Scientist: The site on this copper-binding protein from Sphingomonas has a striking tryptophan, set in a loop beside a proline, with methionines nearby. The binder is a nanobody, and both chains are numbered sequentially, without an antibody scheme.

The target is: MTTKSIIIAGTALLLAPGSTTAWAQSAKPAAAAKVGTGAGTITALDTRAGTVTIKHGAIPAIGWPAMTMTFRASPPTLLKNLRTGQRVGFTAKAQGMNAEVTAIRPQ

The starting nanobody is: QVQLVESGGGLVQAGGSLRLSCTASGRTSDLMVVAWFRQAPGKERDRVSAIFLESGFAWYHDSVKGRFTISRDNAKNTVYLQMNSLKPEDTAVYYCAAYKPGTYIGFDTADYWGQGTQVTVSS

Predicted structure:
Amino acid sequence: MTTKSIIIAGTALLLAPGSTTAWAQSAKPAAAAKVGTGAGTITALDTRAGTVTIKHGAIPAIGWPAMTMTFRASPPTLLKNLRTGQRVGFTAKAQGMNAEVTAIRPQ
Amino acid sequence: QVQLVESGGGLVQAGGSLRLSCTASGRTSDLMVVAWFRQAPGKERDRVSAIFLESGFAWYHDSVKGRFTISRDNAKNTVYLQMNSLKPEDTAVYYCAAYKPGTYIGFDTADYWGQGTQVTVSS
């Protein structure tokens, strides 16, 4: 599940015994994204959806083994001039299974 | 075309266990990831766990880590969710979903969905 920070007015929570609150509240907490560097081969591109599929080596900073994963590009223009079969280096940002590339370049 | 069928839901007391199964039929060689989602009444659907079928790599939502285990038997085209130490908060309809290679693994982007199976945890 992707959790977005939303500042939801305005319920402060009054907690028993004697805890505050009324109404605040409530921004949903965002899960922290993990960021890591990966390398691999592009096996598919979908420029309409702004996605790239990469068979990549391990990305220890986000806890992923070698595998094939489909990333959204953020921004989608990162995918301009890429093609299937290219070896690439990339920066991944993952929130759970929701994966983005924020930088990607041929190697 | 792939069909997914869940089974194993039911009523269980808090602290108890259930095992859900998701069996795939049809062109199952096209599947890359199987995930379990759940939806309680009035709540957003939430992804609980997922497994990459080739590697066996598994992901868990923090709310279920240490209590739920996802596994697969590729020969039977079946994915299991072992749910231990169940709490009333785990009460939901549980759905199996599957993603083909190249599909972004988002909440509404799965290529195939099962019909759902009810899990009810009484206090």
């Amino acid at each position: 599940m992707t959790t977005k920070s939303i500042i939801i007015a305005g319920t402060a929570l009054l907690l028993a015994p004697g805890s505050t609150t009324a109404w605040a509240q409530s921004a949903k907490p965002a899960a922290a994204a993990k960021v890591g560097t990966g390398a691999g081969t592009i096996t598919a591109l979908d420029t309409r959806a702004g996605t790239v599929t990469i068979k990549h080596g391990a990305i220890p900073a986000i806890g992923w083994p070698a595998m094939t994963m489909t990333f959204r590009a953020s921004p989608p223009t990162l995918l301009k001039n890429l093609r299937t079969g290219q070896r690439v280096g990339f920066t991944a940002k993952a929130q759970g299974m929701n994966a983005e590339v924020t930088a990607i370049r041929p190697q | 075309q792939v069909q997914l069928v869940e089974s194993g839901g039911g009523l269980v007391q808090a602290g108890g266990s259930l095992r859900l199964s998701c069996t795939a039929s049809g062109r199952t060689s096209d599947l890359m990831v199987v995930a379990w989602f759940r939806q309680a009444p009035g709540k957003e659907r939430d992804r609980v766990s997922a497994i990459f079928l080739e590697s066996g790599f598994a992901w868990y939502h923090d709310s279920v880590k240490g209590r739920f285990t996802i596994s697969r038997d590729n020969a039977k085209n079946t994915v299991y969710l072992q749910m231990n130490s169940l709490k009333p908060e785990d009460t939901a309809v549980y759905y199996c979903a599957a993603y083909k290679p190249g599909t972004y693994i988002g909440f509404d982007t799965a290529d195939y969905w099962g019909q759902g199976t009810q899990v009810t945890v009484s206090s």

How do they meet?

Colleague: All structures and binding effects here are inferred by computation, not observed. The binder's CDR2 loop lays F52, F57 and W59 across target W64, P65, M67, M69, G96 and M97. In CDR3, Y104 rests on target T70, R72 and N98, and I105 on M69 and M97. Framework R47 hydrogen-bonds to target N98.

Scientist: The first round mutates the binder with A58T. Does that favour predicted binding or disfavour it?

Colleague: It favours it, so this becomes the working design. Neither alanine nor threonine at this CDR2 position keeps steady contact with the target, which leaves the gain unexplained.

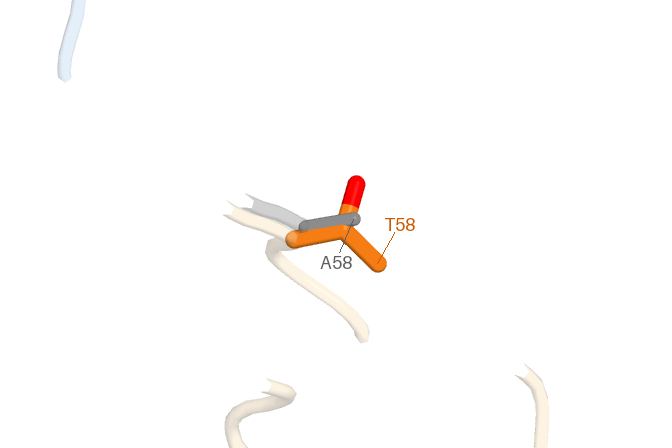
A58T, with no target residue near enough to draw; close-ups show old side chains in gray, new ones in orange and target residues in blue. Only one of the repeated predictions is pictured each time, with dashes for its possible hydrogen bonds; the discussion ignores those that don't recur across predictions.

Scientist: What is the expected affinity change for I105T?

Colleague: A large decrease. In the working design, I105 lies against target M97, whereas the threonine variant has no reliable placement. A smaller, more polar side chain is probably a poor partner for greasy methionine.

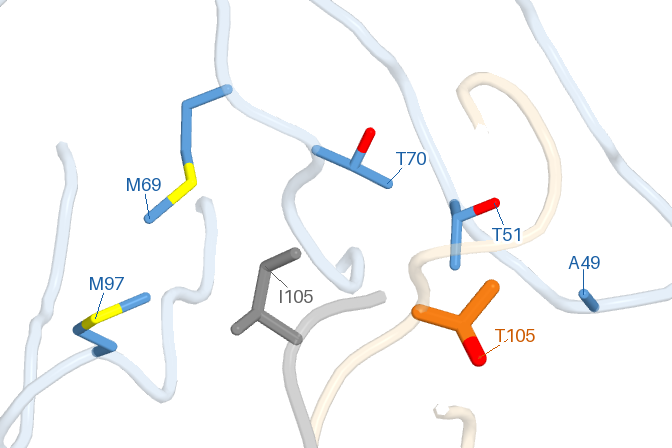
I105T overlaid on the earlier pose, with target M69, T70 and M97.

Scientist: Is F52L with G106S a predicted improvement or a regression?

Colleague: A severe regression. Leucine keeps the phenylalanine's contacts with target M67 and M69 but misses M97. In CDR3, serine loses the glycine's faint touch on target N98, and binder R47's hydrogen bond to N98 goes too. Either mutation could be responsible.

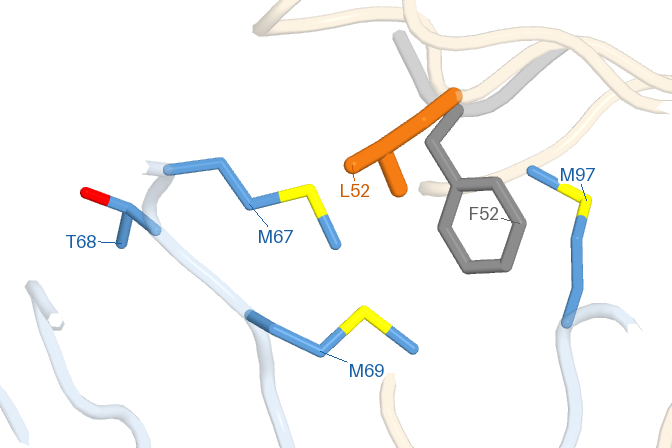
F52L beside target M67, M69 and M97.

Scientist: Does G102E with G106S help or hurt modelled binding?

Colleague: It hurts. The glycine at 102 grazes target T51, T53 and T70, and glutamate only grazes A44, T53 and T70, adding charge with no partner. S106 again has no steady contact. Binder P101 gains a backbone hydrogen bond to T70, while F107 replaces Y104 against target N98.

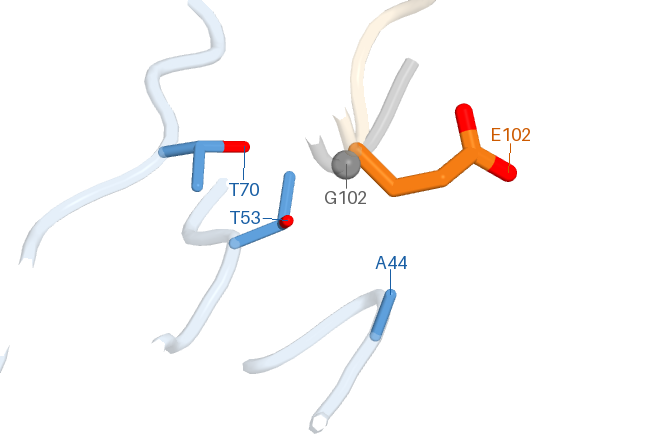
G102E beside target A44, T53 and T70.

Scientist: How is affinity expected to change with S55D and Y104G?

Colleague: It falls sharply, and no dependable binding arrangement emerges. S55 only skims target A66 and M67, but Y104 covers R72, N98 and A99. Removing that whole ring seems the likelier cause, though the new negative charge may contribute.

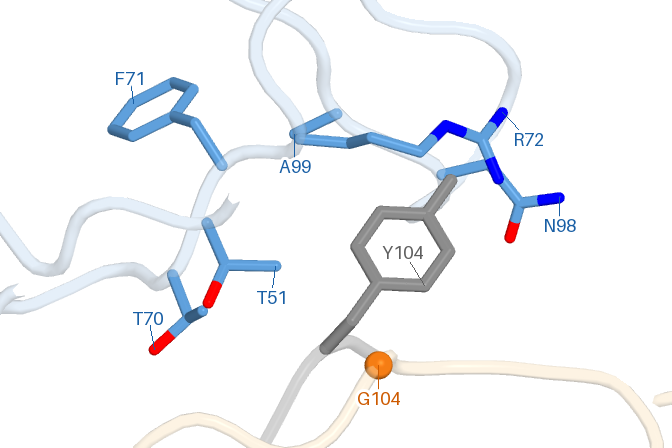
Y104G overlaid on the earlier pose, with target R72, N98 and A99.

Scientist: Is F57Y predicted to be a step forward or back?

Colleague: Neither; it performs on par, and the working design keeps phenylalanine. Both rings lie against target W64, P65 and M67, so the added hydroxyl seems tolerated without contributing anything.

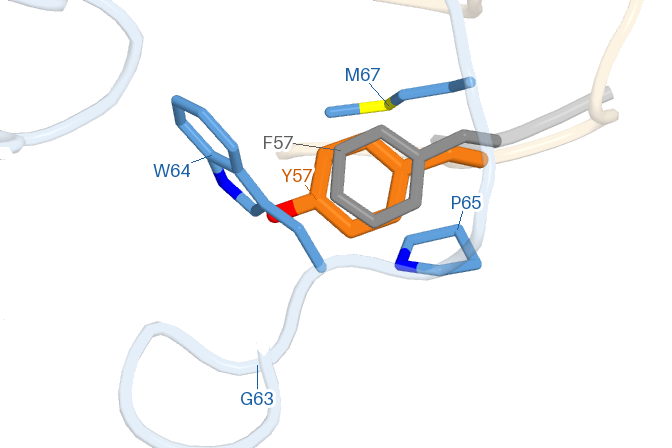
F57Y beside target W64, P65 and M67.

Scientist: Do the predictions favour M32K with Y104F?

Colleague: They strongly disfavour it. In CDR1, lysine loses the methionine's slight contact with target T68. The binder shifts, and F104 sits on target T70 and R72, away from N98 and A99. The tyrosine hydroxyl may help position the ring, but the lysine prevents a clean comparison.

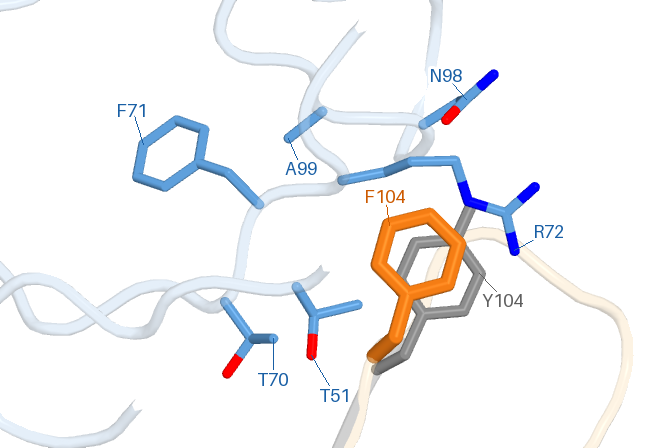
Y104F beside target T70, R72, N98 and A99.

Scientist: What affinity change is expected from F57Y with Y104I?

Colleague: A steep drop. Y57 keeps the ring's usual contacts, but I104 leaves target N98 and A99 for T51, T70 and F71, retaining R72. The binder moves, and R47's bond to N98 breaks. Since F57Y alone is neutral, Y104I is the probable cause: a short, branched side chain seems unable to stand in for tyrosine.

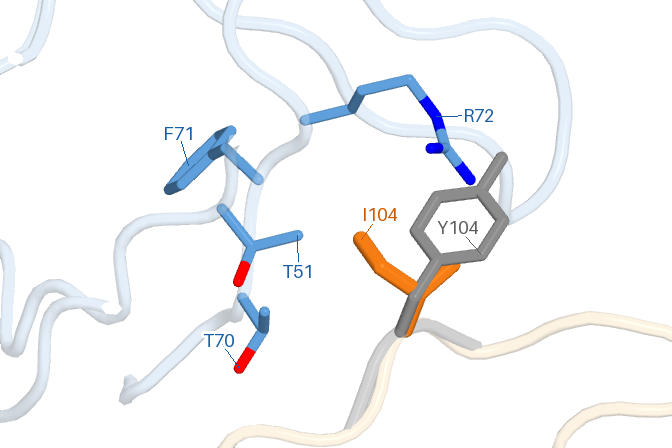
Y104I beside target T51, T70, F71 and R72.

Scientist: Is F107W a modelled improvement or a regression?

Colleague: A regression. This CDR3 phenylalanine only brushes target N98, while the larger tryptophan presses against it. The contacts don't explain the loss, but they show that more contact need not mean a better prediction.

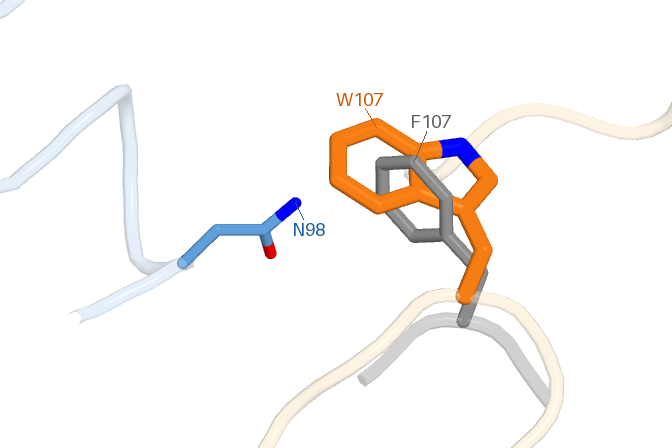
F107W beside target N98.

Scientist: Does F57L favour or disfavour computed binding?

Colleague: It disfavours it heavily. Leucine holds on to target M67 but lets go of W64 and P65. The binder shifts, and its R47 and Y104 lose their hold on target N98. Aromatic rings pack well against tryptophan and proline, which may be why tyrosine serves here and leucine does not.

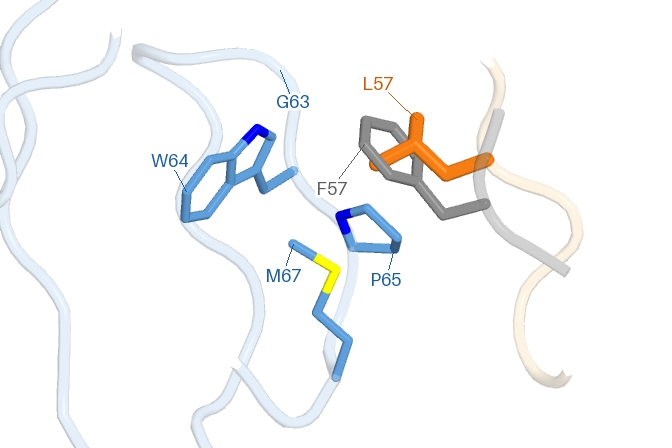
F57L beside target W64, P65 and M67.

Scientist: What should we expect of affinity with F52R and F107Y?

Colleague: A large decrease. Arginine keeps target M67 and hydrogen-bonds to the T68 backbone, but gives up M69 and M97. The binder repositions, with Y107 on target N98 and Y104 off it. A charge probably suits the methionine patch badly, although the two mutations can't be separated.

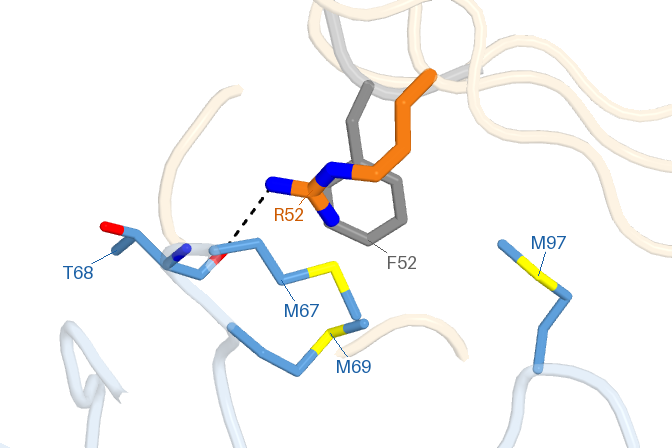
F52R beside target M67, T68, M69 and M97.

Scientist: Is P101K with Y104F predicted to beat the working design or trail it?

Colleague: It trails far behind, with no trustworthy docking. P101 has no steady target contact to lose, whereas Y104 lies on target R72, N98 and A99. Both variants containing Y104F fare badly, which casts suspicion on the missing hydroxyl without isolating it.

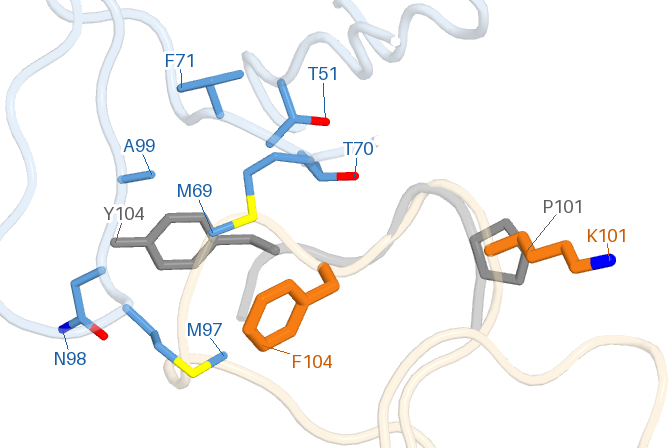
Y104F and P101K overlaid on the earlier pose, with target T70, N98 and A99.

Scientist: Does M32A with I105L help or hinder predicted binding?

Colleague: It helps, and both join the working design. Alanine drops the marginal contact with target T68, and leucine settles on M69 where isoleucine met M97. Binder F57 now reaches M97, and G102 makes a backbone hydrogen bond to target T70. Leucine may fit the methionines better, but the credit could belong to either mutation.

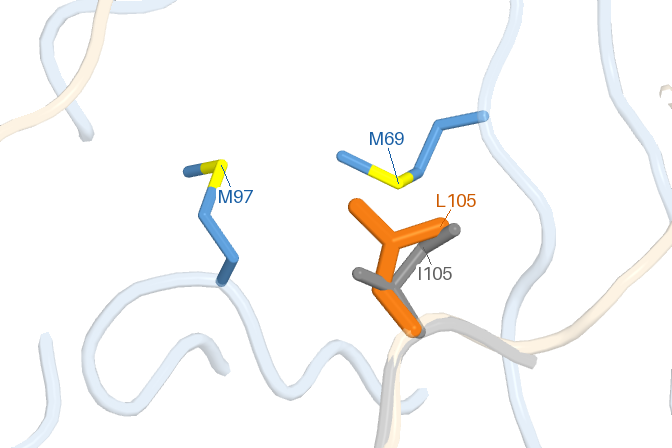
I105L beside target M69 and M97.

Scientist: And the expected affinity change for A110P?

Colleague: A decrease. Neither residue steadily touches the target, yet the binder shifts. Its E54 gains a hydrogen bond to target T68, but R47 and Y104 come off N98, and F57 off M97. Proline restricts the backbone, so it may reshape CDR3 from a distance.

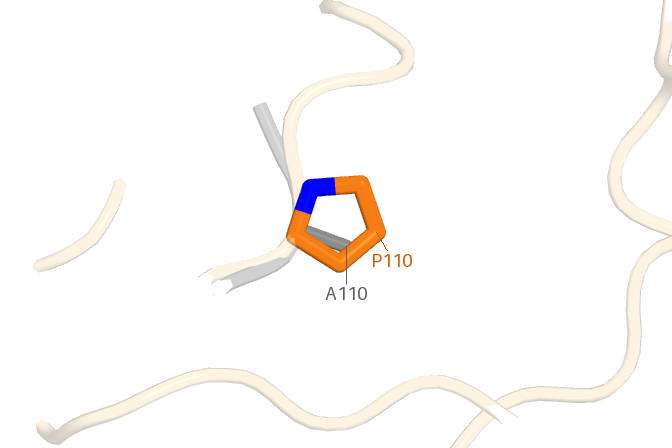
A110P, with no target residue near enough to draw.

Scientist: Is S55N with F57P an advance or a setback in the predictions?

Colleague: A major setback, with no convincing bound position. S55 has only a glancing contact to lose, while F57 spans target W64, P65, M67 and M97. Proline removes the aromatic ring and constrains CDR2, so it is the likelier culprit.

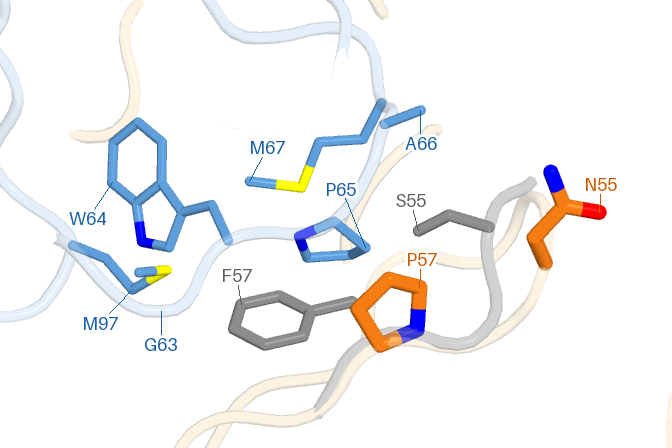
F57P and S55N overlaid on the earlier pose, with target W64, P65, M67 and M97.

Scientist: Does modelled binding gain or lose from Y104Q with L105P?

Colleague: It loses. Glutamine keeps target T70 and N98, adds F71 and hydrogen-bonds to the M97 backbone, but abandons R72 and A99. Proline contacts M97 as well as M69. The binder shifts, costing R47 its bond to target N98 and F52 its contact with M67. The new contacts apparently don't repay those losses.

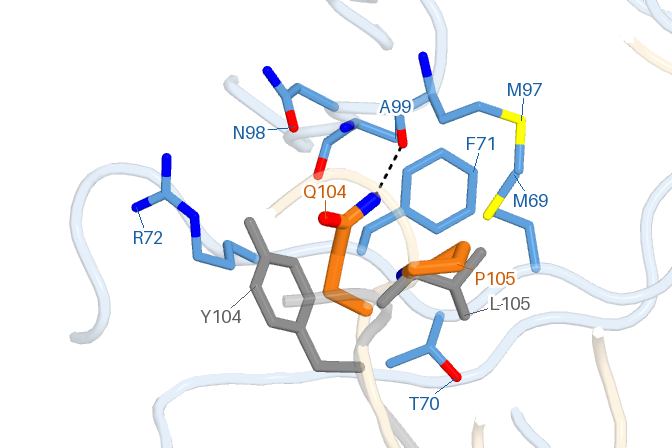
Y104Q and L105P beside target M69, T70, R72, M97 and N98.

Scientist: What is the affinity forecast for T103H with T109Y?

Colleague: A large decrease. Histidine merely skims target T70, as threonine does, while Y109 turns a faint contact with R72 into a hydrogen bond. Binder D46 gains a salt bridge to target K28, but Y104 trades N98 for F71. That displacement may matter, though the contacts hardly explain so large a fall.

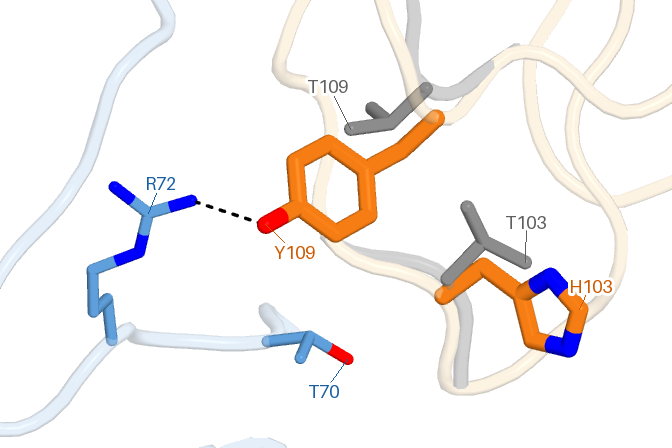
T109Y and T103H beside target T70 and R72.

Scientist: Is P101K with G102N a predicted improvement or a regression?

Colleague: An improvement, and the working design takes both. Lysine, like proline, has no steady target contact. In place of the glycine's backbone bond to target T70, asparagine nestles against A44 and hydrogen-bonds to T53. A short, neutral amide plausibly suits that spot better than the glutamate tried earlier, though K101 may also contribute.

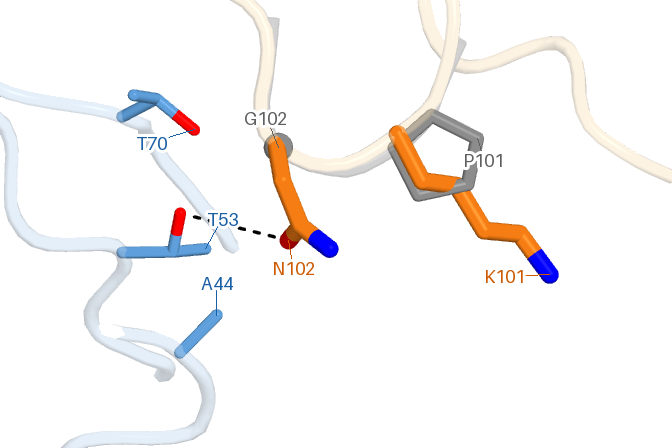
G102N and P101K beside target A44, T53 and T70.

Scientist: Does F52E with E54H favour or disfavour predicted binding?

Colleague: It disfavours it greatly, leaving no reliable model of the complex. E54 only grazes target T68, but F52 sits among M67, M69 and M97. Putting a carboxylate in that greasy patch is probably costly, although E54H may share the blame.

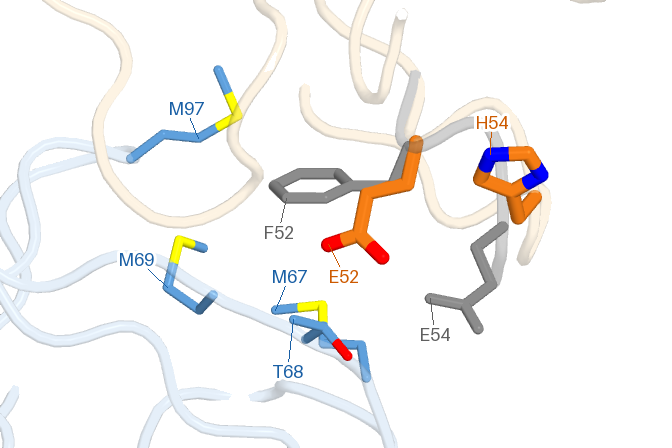
F52E and E54H overlaid on the earlier pose, with target M67, T68, M69 and M97.

Scientist: Which design comes out best overall?

Colleague: The one carrying M32A, A58T, P101K, G102N and I105L. It is predicted to bind far better than the start, with a confidently modelled interface.

Its sequence is: QVQLVESGGGLVQAGGSLRLSCTASGRTSDLAVVAWFRQAPGKERDRVSAIFLESGFTWYHDSVKGRFTISRDNAKNTVYLQMNSLKPEDTAVYYCAAYKKNTYLGFDTADYWGQGTQVTVSS

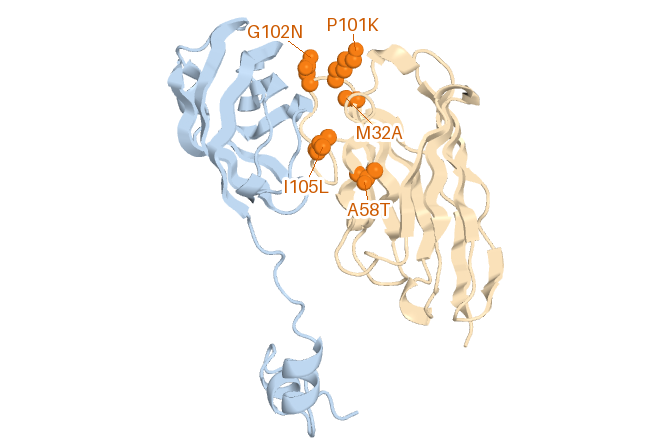
The final complex, with the target pale blue, the binder pale orange and side chains that differ from the start as orange spheres.

Scientist: So what does this target want from a binder?

Colleague: The predictions favour hydrophobic cover for target M67, M69 and M97, supplied by binder F52 and L105, with W59 over G96 and M97. Target W64 and P65 call for an aromatic ring at binder position 57, either phenylalanine or tyrosine.

On the polar side, the predictions favour tyrosine at binder position 104. In the final model it lies across target R72, N98 and A99 and hydrogen-bonds to N98, as does binder R47. Asparagine at binder position 102 appears to suit target A44 and T53.

They argue against charge at binder position 52, threonine at 105, losing the ring at 57, tryptophan at 107 and proline at 110. Every variant replacing Y104 also fares worse, although the evidence there and at 52 comes from paired mutations. Above all, they favour keeping the hold on the target's methionines and N98, since new bonds elsewhere repeatedly fail to make up for losing it.